# Side-chain replacements in a minibinder against an intradiol ring-cleavage dioxygenase domain-containing protein

Target sequence: MERRHFLALWTLLFAPSLKAKTPMRPTPAQTEGPFYPVVNIPLRQNLILQSEGLVGEPIVLQGKVVDTTGNPVSGIKVEIWQCDGQGIYEHPKQPNNDKFDAHFAGFGAVETQSDGRYLFQTLYPVPYASRPPHIHVKLWRDNQELLTTQLYLKGNTGDEWWGGKARDSLQFETILFDGRLTGEFNFVIG

Starting minibinder: QQNMTLEEMAEDIMDAMKFLRFLMRKLAESTDPLERAILEVEIESLQGELEKRIRRYIEKARA

Predicted starting complex, target first:
Amino acid sequence: MERRHFLALWTLLFAPSLKAKTPMRPTPAQTEGPFYPVVNIPLRQNLILQSEGLVGEPIVLQGKVVDTTGNPVSGIKVEIWQCDGQGIYEHPKQPNNDKFDAHFAGFGAVETQSDGRYLFQTLYPVPYASRPPHIHVKLWRDNQELLTTQLYLKGNTGDEWWGGKARDSLQFETILFDGRLTGEFNFVIG
Amino acid sequence: QQNMTLEEMAEDIMDAMKFLRFLMRKLAESTDPLERAILEVEIESLQGELEKRIRRYIEKARA
């Protein structure tokens, strides 16, 4: 008994505390919803296909993908999909999908660089039906899905009806940076 | 963290039920064919999500 207790206690104290910084909480998951693209999502950073005639407000959405120790993770595929400025998804299940704004691509993907960063040029999200404004996200390592989630505008997460308190950590706000509305959000994968 | 307690999971189920009730009410009141079609897609998606949450809750409660 004495030796087992000493060994167990020693390994617990030694291993965690030697390298330990409190691990960052992984980014919480959110439902995929009905409109995840039914085609291969192209590597496309810029979802603004044509600026003239575009409905909605362009933004830059950027940030990092890090692990739970805060280290950047490269080679992560970041996919986004969202409705256009009219609240219409580029998806065959969207009832009026023939009205989708042709100046916008409803989905795209990038891979994180050596510094873990990603960047999209997209639209400030608008409400979809009864849901608050949001942007859908899926992260992959190779062919392994790591996370499916949604990003919300700060202060507008749809309250208690829309996926609970997990959304408190899924918010971004836009600021004017270098002449462009820019949102920053960092993903934490475990 | 990503691991939810049974109480947190129950709260998420209750929130989804409140939303489903809201959507069903909106559907019952709607006369616009486009709005109705959108609501039906939302309801079907929410039904699937609710079923998953209940299954996960029961599995965790039994473990």

All structures and binding effects were computed rather than measured, and may be mistaken.

## Gln2Phe + Phe22Met + Ile38Glu

In the binder, Gln2 had no steady contact, Phe22 (helix 1) lay against target Trp161, and Ile38 (helix 2) against target Pro95 and Tyr128. In silico, this candidate's affinity matched that of the starting sequence, which remained the working design. Phe2 reached target Pro26 and Met22 met target Ser130. Glu38 kept the isoleucine's partners and hydrogen-bonded to target Gln94, perhaps offsetting the cost of placing a charge there.

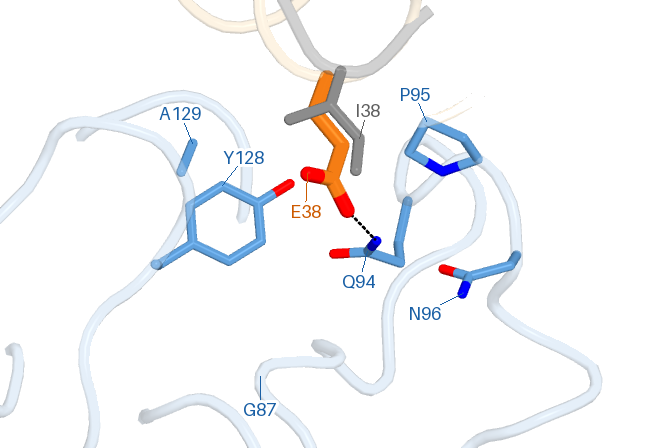
Ile38Glu near target Gln94, Pro95 and Tyr128, with the old side chain gray, the new one orange and target residues blue. Here and below, any dashes link polar atoms that lie close in one sampled model; some don't hold up in repeat predictions, and the text doesn't count them.

## Asp15Asn + Leu23Phe

On helix 1, Asp15 grazed target Trp161 and Gly164, and Leu23 grazed target Ser130. The replacements produced no net change in predicted binding and were not kept. Asn15 still brushed Gly164, while Phe23 settled against target Trp162. The charge at position 15 seemed dispensable here.

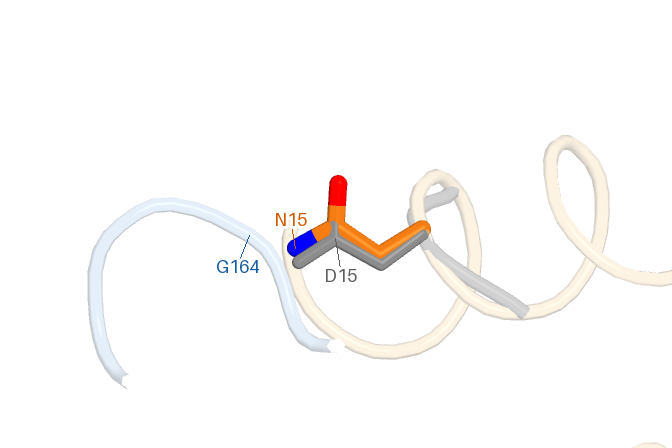
Asp15Asn beside target Gly164, with the old binder superimposed on the new pose.

## Arg21Ala + Pro33Glu + Glu44Asp

None of these binder residues, Arg21 on helix 1 or Pro33 and Glu44 on helix 2, touched the target consistently. The replacements made no appreciable difference to modelled complex formation and were set aside. The new side chains also stayed clear of the target, which probably explained the tolerance.

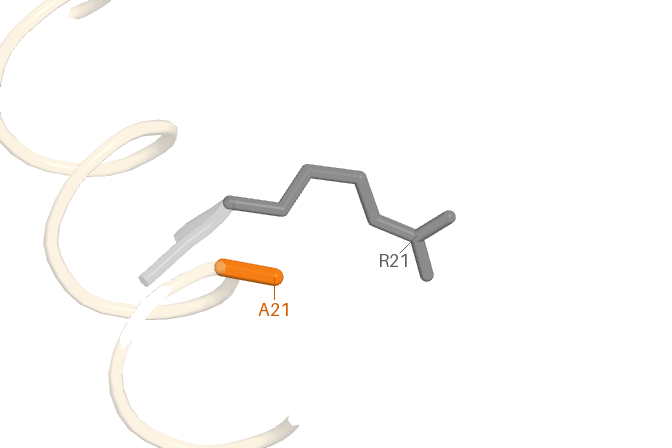
Arg21Ala, with no target residue close enough to be drawn.

## Gln1Lys + Lys26Glu + Leu34Ala

Binder Gln1 had no steady partner, Lys26 skimmed target Ser130, and Leu34 on helix 2 rested on target Pro95 and Asn96. With the replacements made, the predicted interaction was weakened, and they were rejected. Lys1 formed a salt bridge with target Glu145 and Glu26 still skimmed Ser130, but Ala34 lost the leucine's contacts. That lost packing plausibly outweighed an ion pair at a flexible terminus.

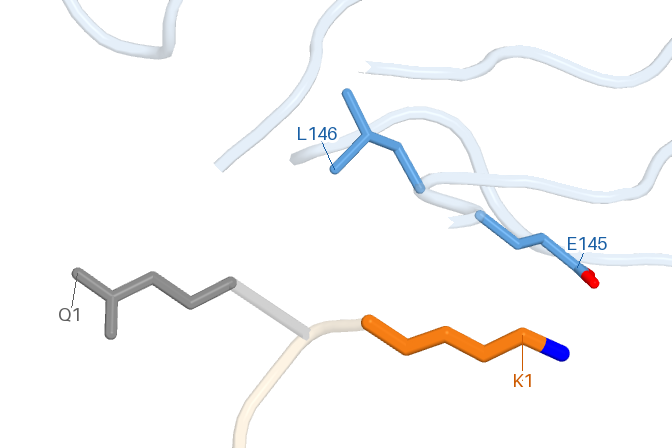
Gln1Lys near target Glu145 and Leu146, with the old binder superimposed on the new pose.

## Leu23Ala + Glu42Arg

Binder Leu23 lightly touched target Ser130, and Glu42 on helix 2 bordered target Tyr128, Ala129 and Arg131. The pair was predicted to be detrimental to binding and was dropped. The complex could not be modelled reliably. Repulsion between Arg42 and Arg131 was one possible cause, and lost bulk at position 23 another.

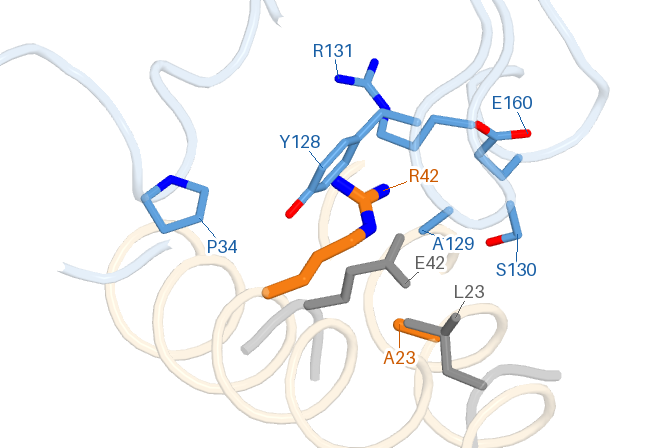
Glu42Arg + Leu23Ala near target Tyr128, Ser130 and Arg131.

## Glu42Ala + Glu49Phe

Both helix 2 glutamates made marginal contacts, Glu42 around target Arg131 and Glu49 with target Thr31. Computed affinity was compromised, and the working design stood. No dependable pose emerged. These acids may have mattered more than their light contacts implied, although their effects could not be separated.

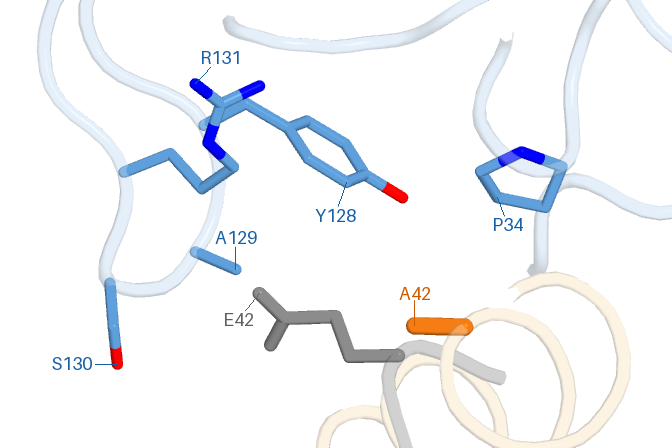
Glu42Ala near target Tyr128, Ala129 and Arg131.

## Leu39Ala + Glu49Lys

On helix 2, Leu39 brushed target Ser130 and Glu49 brushed target Thr31. Affinity declined sharply in silico, so neither replacement was retained. The binder's placement became uncertain. Lysine may have suited the Thr31 loop poorly, or shortening Leu39 may have loosened the binder's fold.

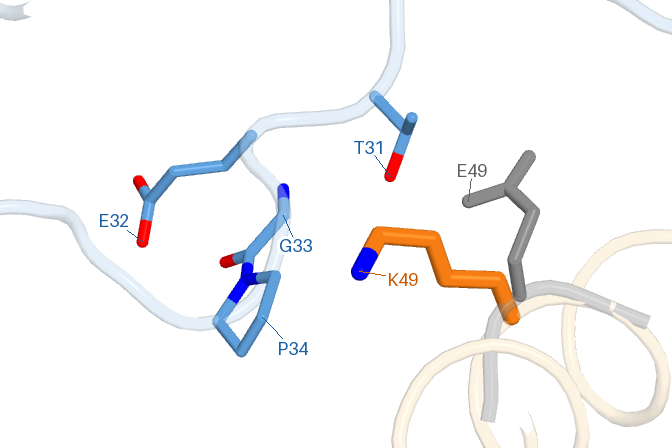
Glu49Lys near target Thr31 and Glu32, with the candidate superimposed on the earlier design's pose.

## Asp15His + Ile38Thr + Ser45Glu

Binder Asp15 lay at the edge of target Trp161 and Gly164, Ile38 covered target Pro95 and Tyr128, and Ser45 sat against target Pro34. Together, the replacements produced a large loss in predicted binding and were discarded. No credible pose was obtained. Threonine offered less nonpolar surface, and glutamate may have been too large beside Pro34, but neither was tested alone.

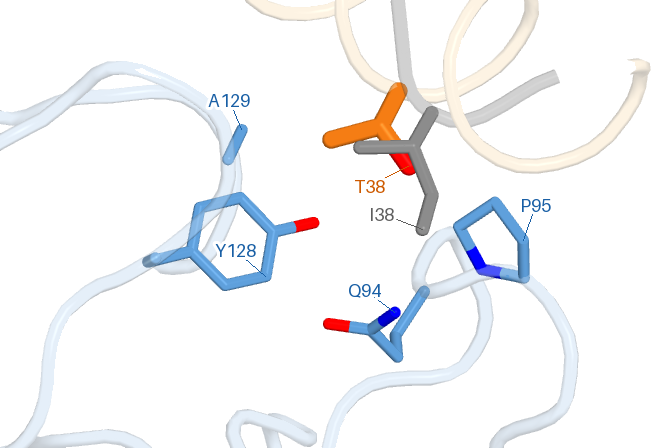
Ile38Thr near target Gln94, Pro95 and Tyr128.

## Phe19Met + Phe22Arg

These helix 1 phenylalanines leaned on target tryptophans, Phe19 on Trp162 and Phe22 on Trp161. Modelled complex formation was essentially unaffected, and the working design was left unchanged. Met19 contacted target Glu160 and Trp162, while Arg22 only grazed target residues 159–161. Elsewhere, binder Asp15 moved against Trp161 and binder Glu42 hydrogen-bonded to target Ser130, possibly compensating for the missing rings.

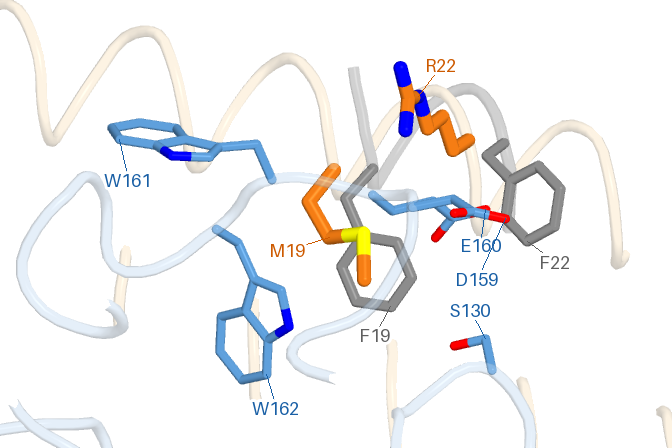
Phe19Met + Phe22Arg near target Glu160, Trp161 and Trp162.

## Gln2Leu + Asp15Lys + Ala37Phe

Binder Gln2 lacked a steady partner, Asp15 skimmed target Trp161 and Gly164, and Ala37 on helix 2 fitted against target Pro95. After these replacements, the predicted interaction was severely undermined, and the candidate was abandoned. Its pose was unresolved. A phenyl ring may not have fitted where a methyl group met Pro95, though charge reversal at position 15 could also have contributed.

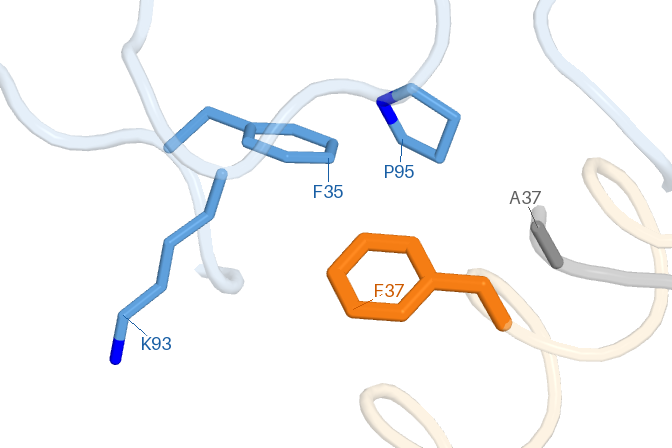
Ala37Phe near target Phe35, Lys93 and Pro95.

## Glu42Asp + Glu49Lys

Binder Glu42 lay loosely beside target Tyr128, Ala129 and Arg131, and Glu49 beside target Thr31. This combination was predicted to harm binding and was not adopted. The model gave no trustworthy arrangement. Asp42 preserved the charge, suggesting that either its shorter reach or the lysine at position 49 was responsible.

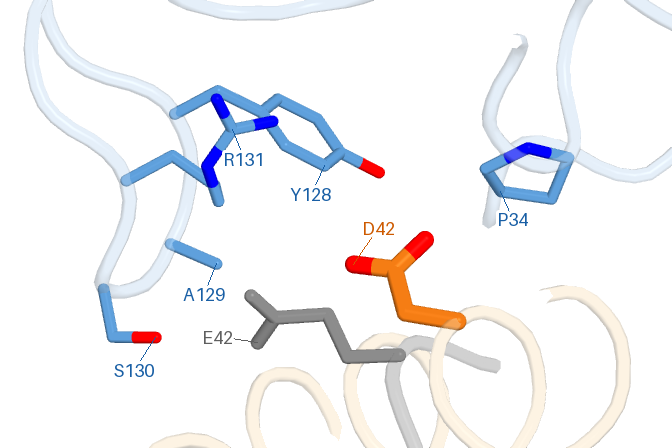
Glu42Asp near target Tyr128, Ser130 and Arg131.

## Phe19Met + Glu49Lys

Binder Phe19 rested on target Trp162, while Glu49 just reached target Thr31. Expected affinity was heavily compromised, and the working design was kept. No reliable pose was found. Because Met19 had been tolerated alongside Arg22, and every candidate carrying Lys49 had lost ground, the lysine was the likelier cause.

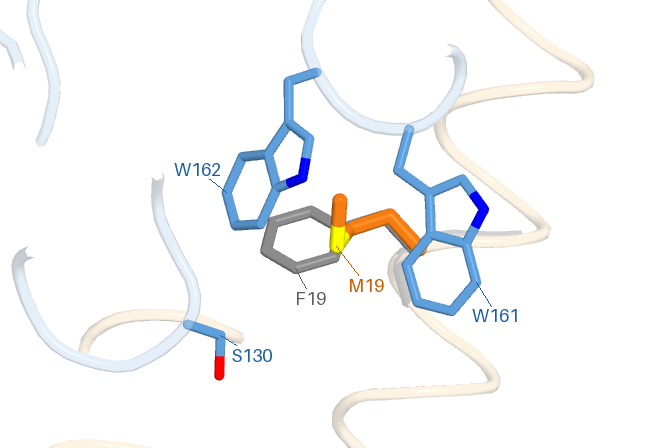
Phe19Met near target Trp161 and Trp162, with the candidate superimposed on the earlier design's pose.

## Phe22His + Leu23Val + Glu49Asp

Binder Phe22 lay on target Trp161, while Leu23 and Glu49 grazed target Ser130 and Thr31, respectively. In silico, affinity improved, and this candidate became the working design. His22 lay against target Glu160 and hydrogen-bonded to it, Val23 still grazed Ser130, and Asp49 hydrogen-bonded to Thr31. Matching polar side chains to polar partners may have supplied the gain, although no replacement was isolated.

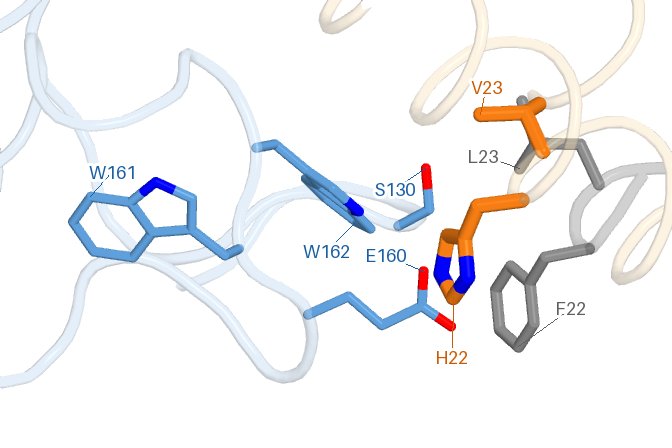
Phe22His + Leu23Val near target Ser130, Glu160 and Trp161.

## Asp12Phe + Ala16Val

Neither Asp12 nor Ala16, a turn apart on the binder's helix 1, contacted the target steadily. Introduced into the working design, the replacements produced a gain in predicted binding and were carried forward. Phe12 spread across target Ala29, Gln30 and Thr31, and Val16 brushed Thr31. Binder Ser45 also gained a hydrogen bond to the backbone of target Gly33. The larger nonpolar side chains probably helped by covering more of this loop.

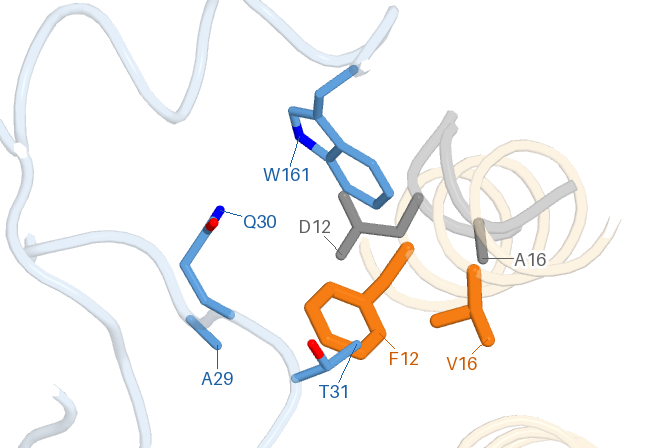
Asp12Phe + Ala16Val near target Ala29, Gln30 and Thr31.

## Asp15Phe + Ile38Arg

Binder Asp15 now skimmed target Trp161 and Gly163, and Ile38 still covered target Pro95 and Tyr128. The modelled complex was less favorable with these replacements, which were rejected. Yet Phe15 met target Trp162 and Gly163, Arg38 kept the isoleucine's partners, and binder Glu42 gained a salt bridge with target Arg131. The contacts did not explain the loss.

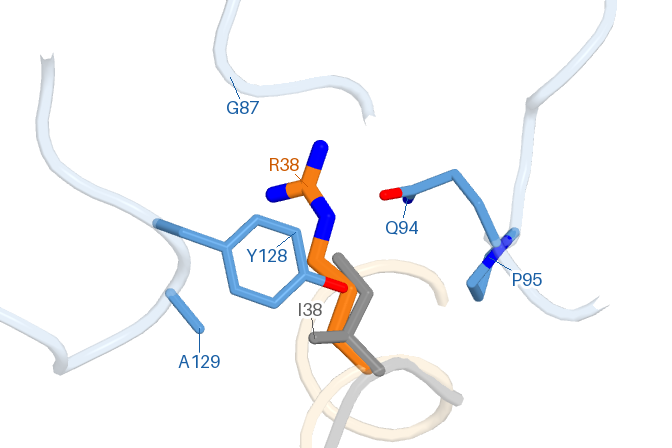
Ile38Arg near target Gln94, Pro95 and Tyr128.

## Ser45Ala + Asp49Glu

On helix 2, Ser45 touched target Pro34 and hydrogen-bonded to the backbone of target Gly33, while Asp49 by now only grazed target Thr31. Once the replacements were made, the predicted interaction was strengthened, and both were kept. Ala45 nestled against Gly33 and Pro34. The restored Glu49 lay along Thr31 and hydrogen-bonded to the backbone of target Glu32. Glutamate's reach and alanine's small, helix-favoring side chain may together have outweighed the lost serine bond.

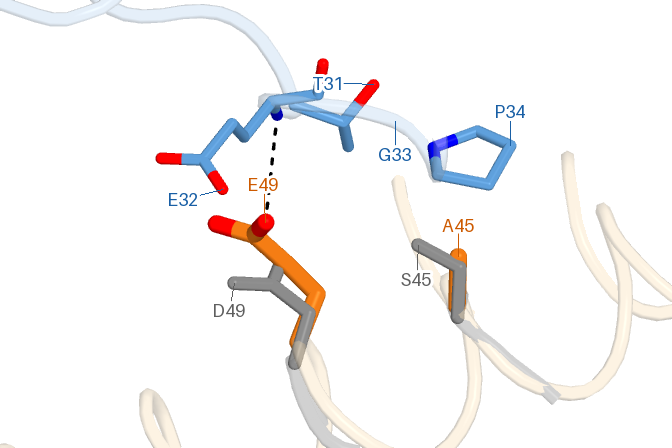
Ser45Ala + Asp49Glu beside target Thr31, Glu32, Gly33 and Pro34.

## The resulting design

The best design carried Asp12Phe + Ala16Val + Phe22His + Leu23Val + Ser45Ala, with position 49 back at glutamate. It was predicted to bind far better than the starting sequence, with a confidently modelled interface.

Final sequence: QQNMTLEEMAEFIMDVMKFLRHVMRKLAESTDPLERAILEVEIEALQGELEKRIRRYIEKARA

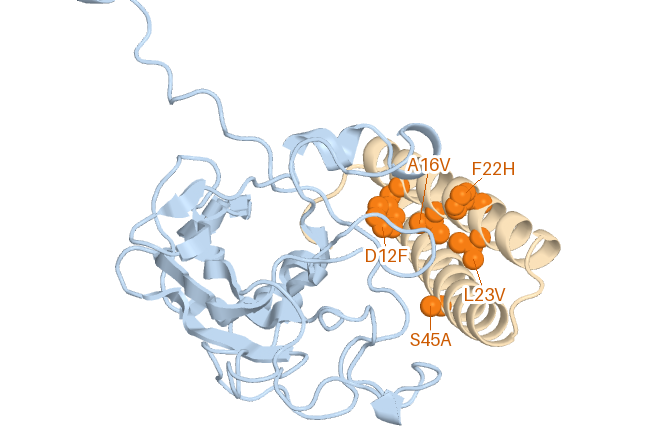
The final complex, with the target pale blue, the binder pale orange and side chains differing from the start as orange spheres.

## What the predictions favored at this target

The predictions favored a mostly nonpolar face on helix 2. Binder Leu34, Ala37 and Ile38 surrounded target Pro95, while Val41 and a small residue at position 45 covered target Pro34. The adjoining target loop was best served by an aromatic ring at binder position 12 over Ala29–Thr31, Leu46 against Thr31, and an acid at position 49, with glutamate reaching the Glu32 backbone.

On helix 1, binder Lys18 and Phe19 met target Trp162, Phe19 also met target Arg131, and Lys26 met target Ser130. Position 22 accepted varied side chains, and the hydrogen bond from His22 was not evident in the final model.

The predictions argued most consistently against lysine at binder position 49 and against replacing Glu42. More tentatively, since replacements always came in combination, they disfavored shortening Leu34 or Leu39, enlarging position 37 or 45, threonine or arginine at position 38, and basic or aromatic residues at position 15.